# Mutating a nanobody against a worm bromodomain

The surface this nanobody covered mixed greasy and charged side chains across helices and loops of the bromodomain of Caenorhabditis elegans Bromodomain adjacent to zinc finger domain protein 2. All structures and binding effects here were computed, not measured, and may be mistaken.

Target: LPKNMNKELCQLMLDELVVQANALPFLEPVNPKLVPGYKMIISKPMDLKTIRQKNEKLIYETPEDFAEDIELMFANCRQFNIDHSEIGRAGISLHKFFQKRWKQL

Starting nanobody: EVQLVESGGGVVQPGGSLRLSCAASGFTFSDYIMAWYRQAAGIERELIASILTDGTAYYVDSVKGRFTISRDNSENTMYLQMNSLRAEDTGLYYCARHGRGFNPEDYWGQGTLVTVSS

Structure prediction before any mutation:
Amino acid sequence: LPKNMNKELCQLMLDELVVQANALPFLEPVNPKLVPGYKMIISKPMDLKTIRQKNEKLIYETPEDFAEDIELMFANCRQFNIDHSEIGRAGISLHKFFQKRWKQL
Amino acid sequence: EVQLVESGGGVVQPGGSLRLSCAASGFTFSDYIMAWYRQAAGIERELIASILTDGTAYYVDSVKGRFTISRDNSENTMYLQMNSLRAEDTGLYYCARHGRGFNPEDYWGQGTLVTVSS
Repeated sequence: LPKNMNKELCQLMLDELVVQANALPFLEPVNPKLVPGYKMIISKPMDLKTIRQKNEKLIYETPEDFAEDIELMFANCRQFNIDHSEIGRAGISLHKFFQKRWKQL
Repeated sequence: EVQLVESGGGVVQPGGSLRLSCAASGFTFSDYIMAWYRQAAGIERELIASILTDGTAYYVDSVKGRFTISRDNSENTMYLQMNSLRAEDTGLYYCARHGRGFNPEDYWGQGTLVTVSS
């Protein structure tokens, strides 16, 4: 796909994600000052703001590269948070939403 | 102690405007993403707008173009400007600060009632 078309596809997915209630914990990078120990546990932080910035800079050569960063964000959430915690549940639910919508796009 | 106090609700005719405020205390307001939710009778509370620490705002489709979320970090206050109000906007409006990491607890205000009736 032309890079402009790839960028627009990924932008559409991001636009749908950021308005989900379950997306709130993921809208910005985790602030290590507010979450002690986060950088010790999570080696490659990722979030929806960073992903949008990377998409704007055309860093994603393929839609699969974009999806890889989305999957990383959810994997980090599962690594740091207990699944039945509020943030853990939000991550699981938003991940399911992403998987379903991404197939449709 | 974290406190969120909403104000500015009331009764308004369709097409009218209201401005809601959320006064925050007990935490570093500028470090947190904030949001507005609403709850209509018989419906689960729904997210309508969020505002990031840098002021970037997101809106659900039903309010986009009509509502504007904003924040004043110097006053520890978030706002919701509601224009072109419709009957379906009637409900209890809550401000929220969402939890993160080791402090995952969400905090909610008591809500302020908005009634849009002819």

Numbering is sequential along each chain. Residues are the nanobody's unless marked as the target's, and "the template" means the best design so far.

## 1. F102Y

F102Y reduced predicted binding relative to the starting template. In CDR3, F102 had rested against target P36. The tyrosine mutant could not be placed reliably, leaving the hydroxyl's cost unexplained.

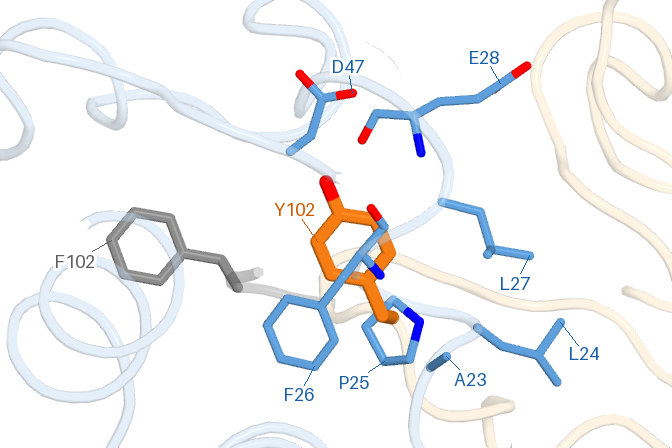
F102Y overlaid on the earlier pose near target P25 and F26, with the old side chain gray, the new orange and target residues blue. Dashes in these pictures mark polar contacts in a single prediction; only those that persist from model to model count as bonds in the text.

## 2. H98A

After H98A, the nanobody gained predicted affinity and became the template. Both histidine and alanine at this CDR3 position touched target L24, so a small nonpolar group probably fitted that leucine more comfortably.

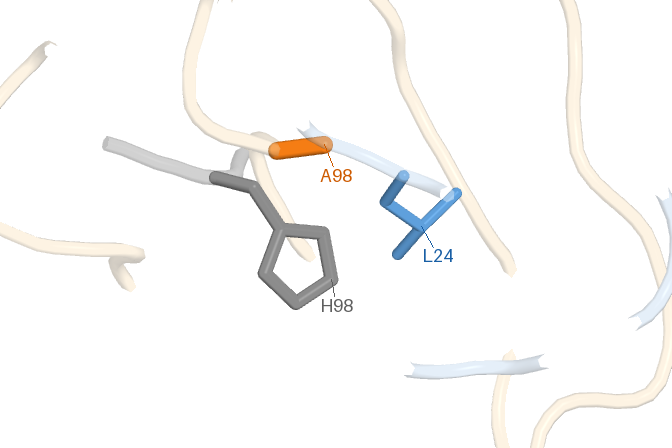
H98A beside target L24.

## 3. D106L

D106L was one to drop, with weaker predicted binding. It removed a CDR3 acid close to target E86, yet yielded no dependable pose. Relieving that apparent repulsion was not enough here.

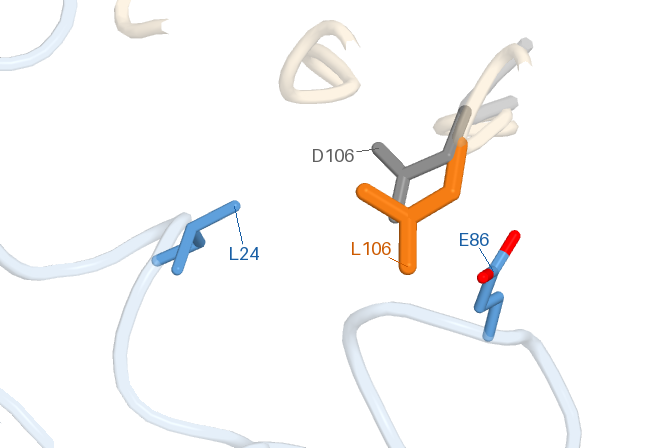
D106L near target L24 and E86.

## 4. T53K

T53K behaved as a severely compromised binder in the prediction, with no trustworthy pose. In CDR2, T53 had hydrogen-bonded to target E28 through both backbone and side chain. Lysine offered a complementary charge but probably lost that short-range geometry.

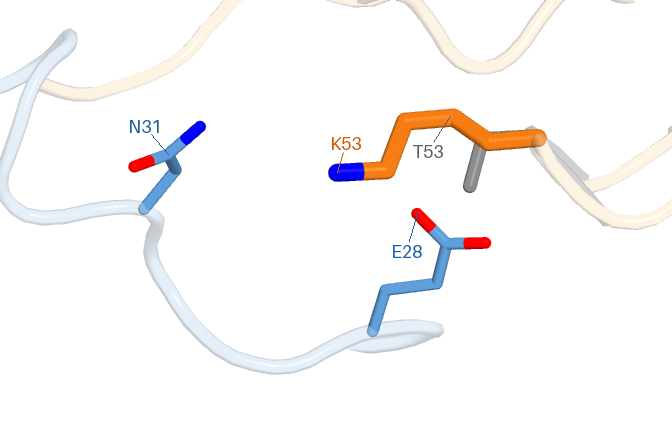
T53K near target E28 and N31.

## 5. D31E

D31E did essentially nothing to predicted binding and was not kept. The longer CDR1 acid turned a glancing contact with target L34 into packing, without evident benefit.

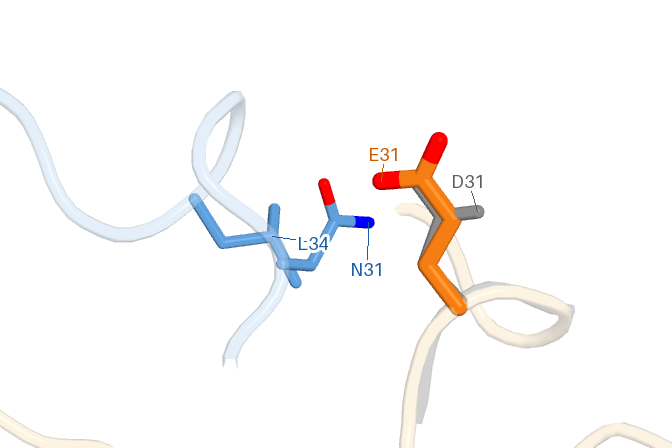
D31E near target N31 and L34.

## 6. A98L

After A98L, modelled affinity fell far below the template's, and placement became uncertain. Alanine had sat against target L24. As with histidine, a larger side chain probably crowded that spot.

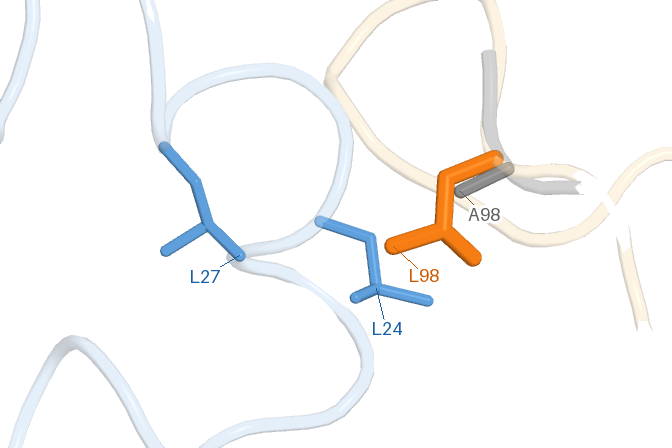
A98L overlaid on the earlier pose near target L24 and L27.

## 7. Y58V

Y58V was a discard, expected to bind much worse. The CDR2 tyrosine had lain against target V18 and L27. No reliable pose emerged, but valine plausibly lacked the ring's reach.

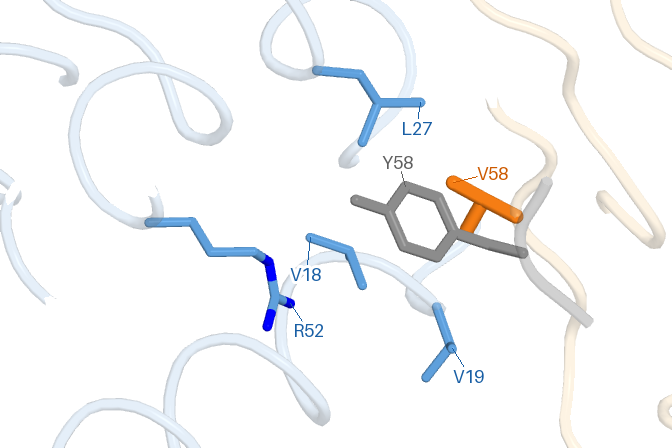
Y58V near target V18, L27 and R52.

## 8. I33A+R100Q+F102Y+D106L

I33A+R100Q+F102Y+D106L was modelled as an improved binder and became the template. F102 by now only grazed target N81 and I87, whereas Y102 nestled among target F26, V30, Y38, F80, N81 and I87, a largely hydrophobic setting suited to a ring. L106 replaced charge repulsion with packing against target L24 and E86 and a backbone hydrogen bond to the latter.

Q100 gave up a salt bridge to target E28 but still touched target L34. In CDR1, I33 had packed against target L27 and E28, while alanine merely brushed target L24 and E28. Framework Y37 traded contact with target L24 for a hydrogen bond to the backbone of target A21, and L47 moved from target A21 to V19.

F102Y and D106L had each lost alone, so context apparently mattered, and no single mutation could take the credit.

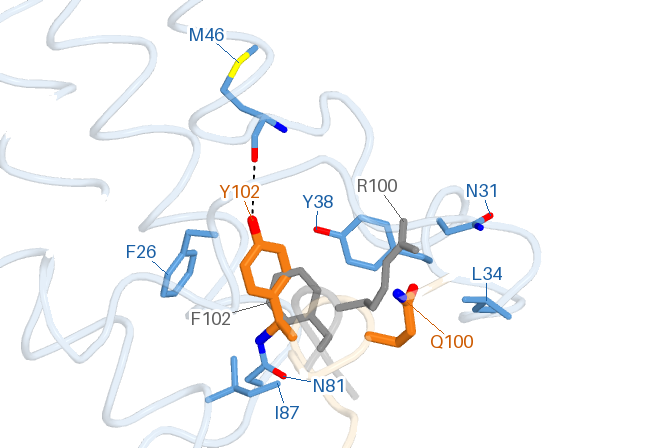
F102Y and R100Q with target F26, L34, Y38, N81 and I87.

## 9. A33L+Y58F+A98Y+Y102G

A33L+Y58F+A98Y+Y102G sharply reduced predicted binding and left the pose unresolved. It removed the Y102 ring and the Y58 hydroxyl, which now hydrogen-bonded to target R52, while adding bulk at 33 and 98 near target L24. Any of these could have hurt.

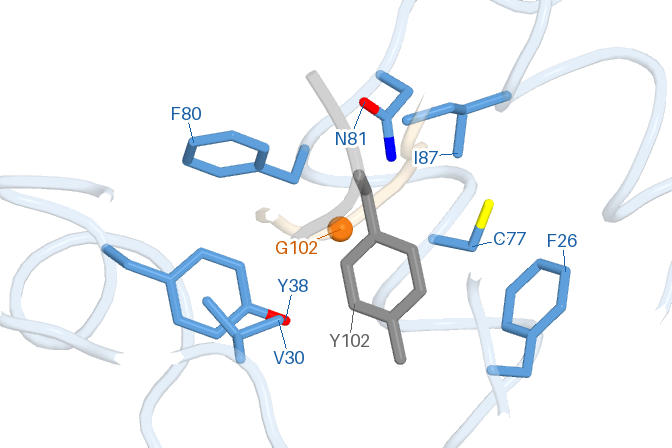
Y102G overlaid on the earlier pose among target F26, Y38 and F80.

## 10. D54Q+A98V+Y102D+N103Y

After D54Q+A98V+Y102D+N103Y, computed affinity dropped steeply, with no credible pose. D54 had formed a salt bridge with target K49, and N103 a backbone hydrogen bond with target N81. Disturbing those, enlarging A98 or putting an acid in Y102's greasy surroundings were all plausible causes.

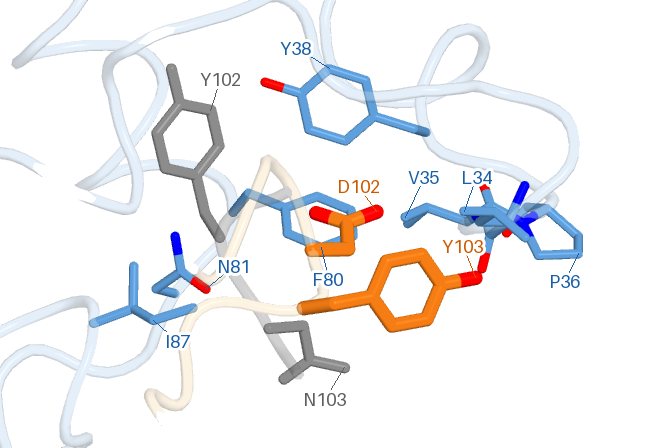
Y102D and N103Y overlaid on the earlier pose near target Y38, F80 and N81.

## 11. A35R+D54N+G99L+L106D

A35R+D54N+G99L+L106D was dropped for much weaker predicted binding and could not be positioned reliably. Large residues replaced A35 against target L24 and G99 near target I87, possibly crowding both. The mutant also removed the acid paired with target K49 and restored one near target E86.

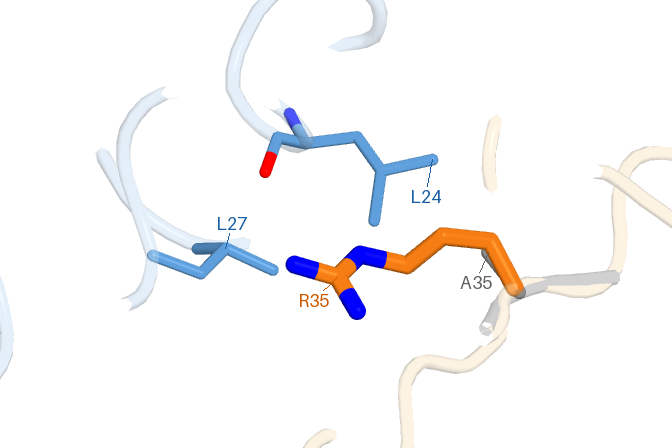
A35R overlaid on the earlier pose near target L24 and L27.

## 12. L52D

L52D came out as a badly weakened binder in the modelling, its placement unclear. In CDR2, L52 had leaned on target L27 and E28. Aspartate probably sacrificed that packing while setting one acid beside another.

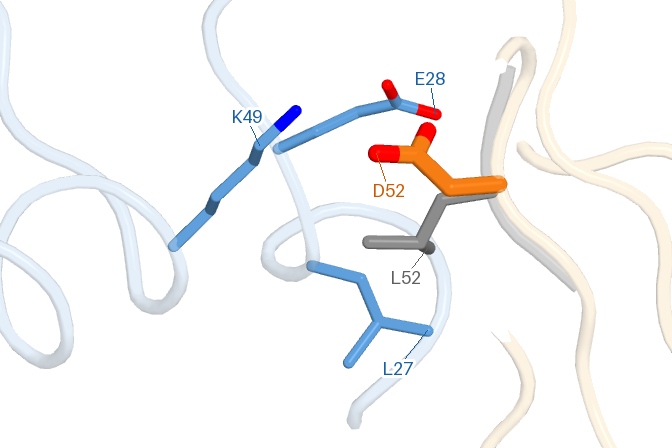
L52D overlaid on the earlier pose near target L27, E28 and K49.

## 13. Y32F+G101S+Y102F+N103D

Y32F+G101S+Y102F+N103D left predicted binding about level, so the template stayed. F32 preserved contact with target L34. Where glycine had made only faint contacts, S101 met target Y38 and F80 and hydrogen-bonded to target N81. Meanwhile, the ring at 102 shifted to target V35, and D103 lost the backbone bond to target N81. Gains and losses may have cancelled.

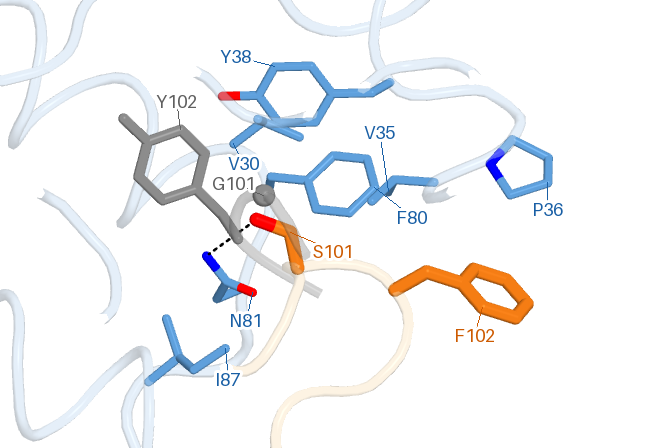
Y102F and G101S near target V35, Y38, F80 and N81, with the old binder overlaid on the new pose.

## 14. P104V

After P104V, predicted affinity rose, giving a new template. The CDR3 proline had skimmed target I87, whereas valine packed against target V35. That hydrophobic contact, or a freer backbone, may have helped.

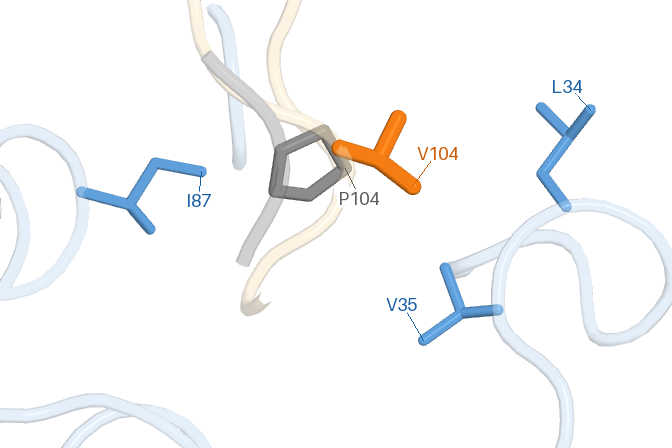
P104V near target L34, V35 and I87.

## 15. Y32V+A35I+Q100V+Y102M

Y32V+A35I+Q100V+Y102M was a discard, with far poorer predicted binding and no convincing pose. In the template, Q100 hydrogen-bonded to the backbone of target N31, which valine's side chain could not do. The mutant also removed rings touching target L34 and F80 and enlarged A35 beside target L24, so blame could not be assigned.

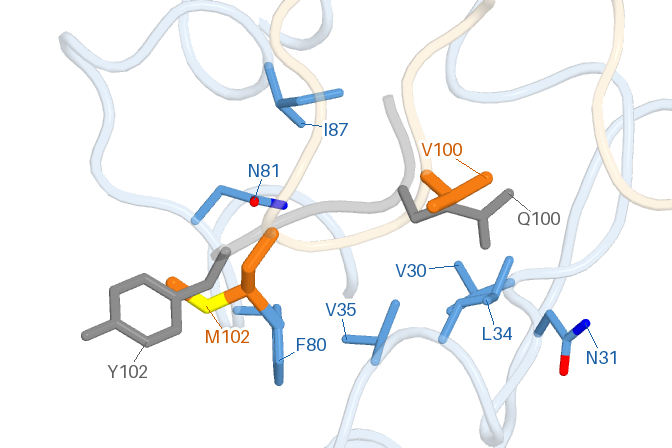
Q100V and Y102M near target N31, L34, F80 and N81.

## 16. A96I

A96I behaved as the template's equal in predicted binding and was not retained. At the base of CDR3, isoleucine firmed up a marginal contact with target L24, and E105 reached target I87. The extra contacts brought no clear advantage.

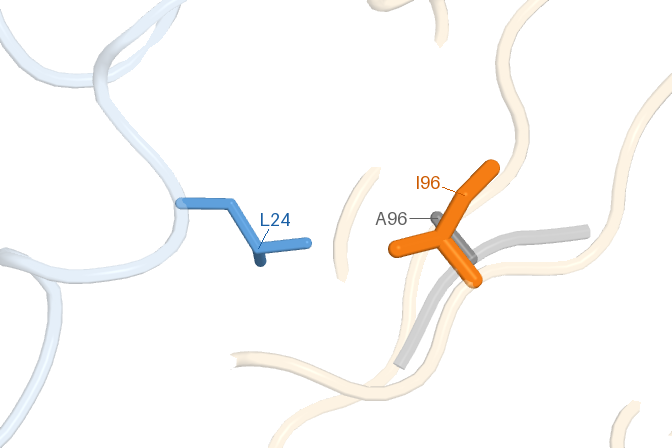
A96I beside target L24.

## 17. Y58P

Y58P greatly reduced modelled binding. Tyrosine had touched target V18 and hydrogen-bonded to target R52, but proline lay against target M40 and I41. Q100 also lost its packing against target L34 and V35, and L106 against target P25, suggesting that the nanobody had shifted without its aromatic anchor.

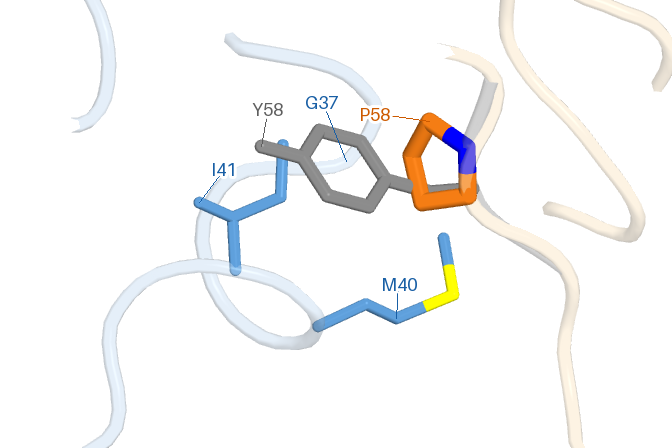
Y58P near target M40 and I41, with the old binder overlaid on the new pose.

## 18. Y32L+A33K+D54W+A98M

After Y32L+A33K+D54W+A98M, expected affinity fell heavily, and no pose was dependable. The mutant removed the ring against target L34 and the acid paired with target K49, and put long side chains at 33 and 98 near target L24. Crowding may have contributed, though no mutation was tested separately.

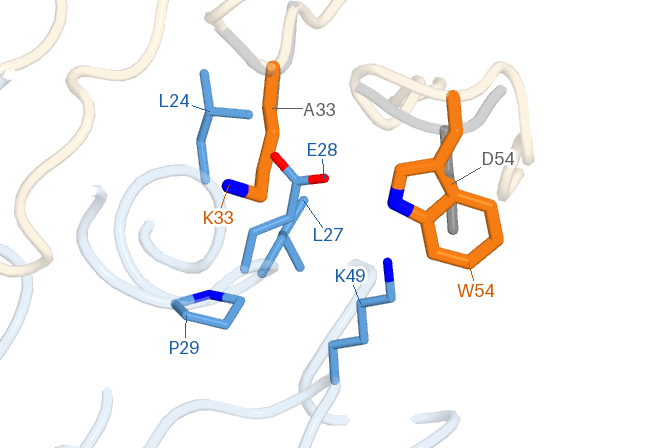
D54W and A33K overlaid on the earlier pose near target L24, E28 and K49.

## The best design and what the target wants

The best design came from mutant 14 and carried I33A+H98A+R100Q+F102Y+P104V+D106L. Its interface was modelled confidently, and its predicted binding was far better than the starting nanobody's.

Final nanobody: EVQLVESGGGVVQPGGSLRLSCAASGFTFSDYAMAWYRQAAGIERELIASILTDGTAYYVDSVKGRFTISRDNSENTMYLQMNSLRAEDTGLYYCARAGQGYNVELYWGQGTLVTVSS

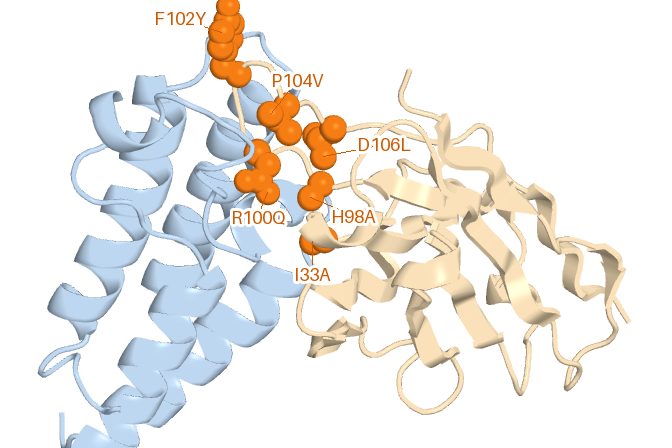
The final complex, with the target pale blue, the nanobody pale orange and side chains differing from the start as orange spheres.

The predictions favored keeping CDR2 intact: hydrophobic L52 against target L27 and E28, hydrogen-bonding T53 at target E28, and aromatic Y58 reaching target V18 and R52. D54 paired with target K49, although it was only changed in combinations. Beside target L24, they favored alanine at 98 and, less certainly, at 35.

In CDR3, they favored a combination of polar Q100 at the backbone of target N31, aromatic Y102 at target F80 and N81, nonpolar V104 at target V35, and L106 against target P25, E86 and I87. Framework Y37 and W108 added hydrogen bonds to target A21 and E86, respectively.

They argued against bulk at 98, an acid at 52, lysine at 53 and loss of the aromatic ring at 58. Extra packing at 31 or 96 brought no predicted gain, and Y102 and L106 were favored only when introduced together with A33 and Q100.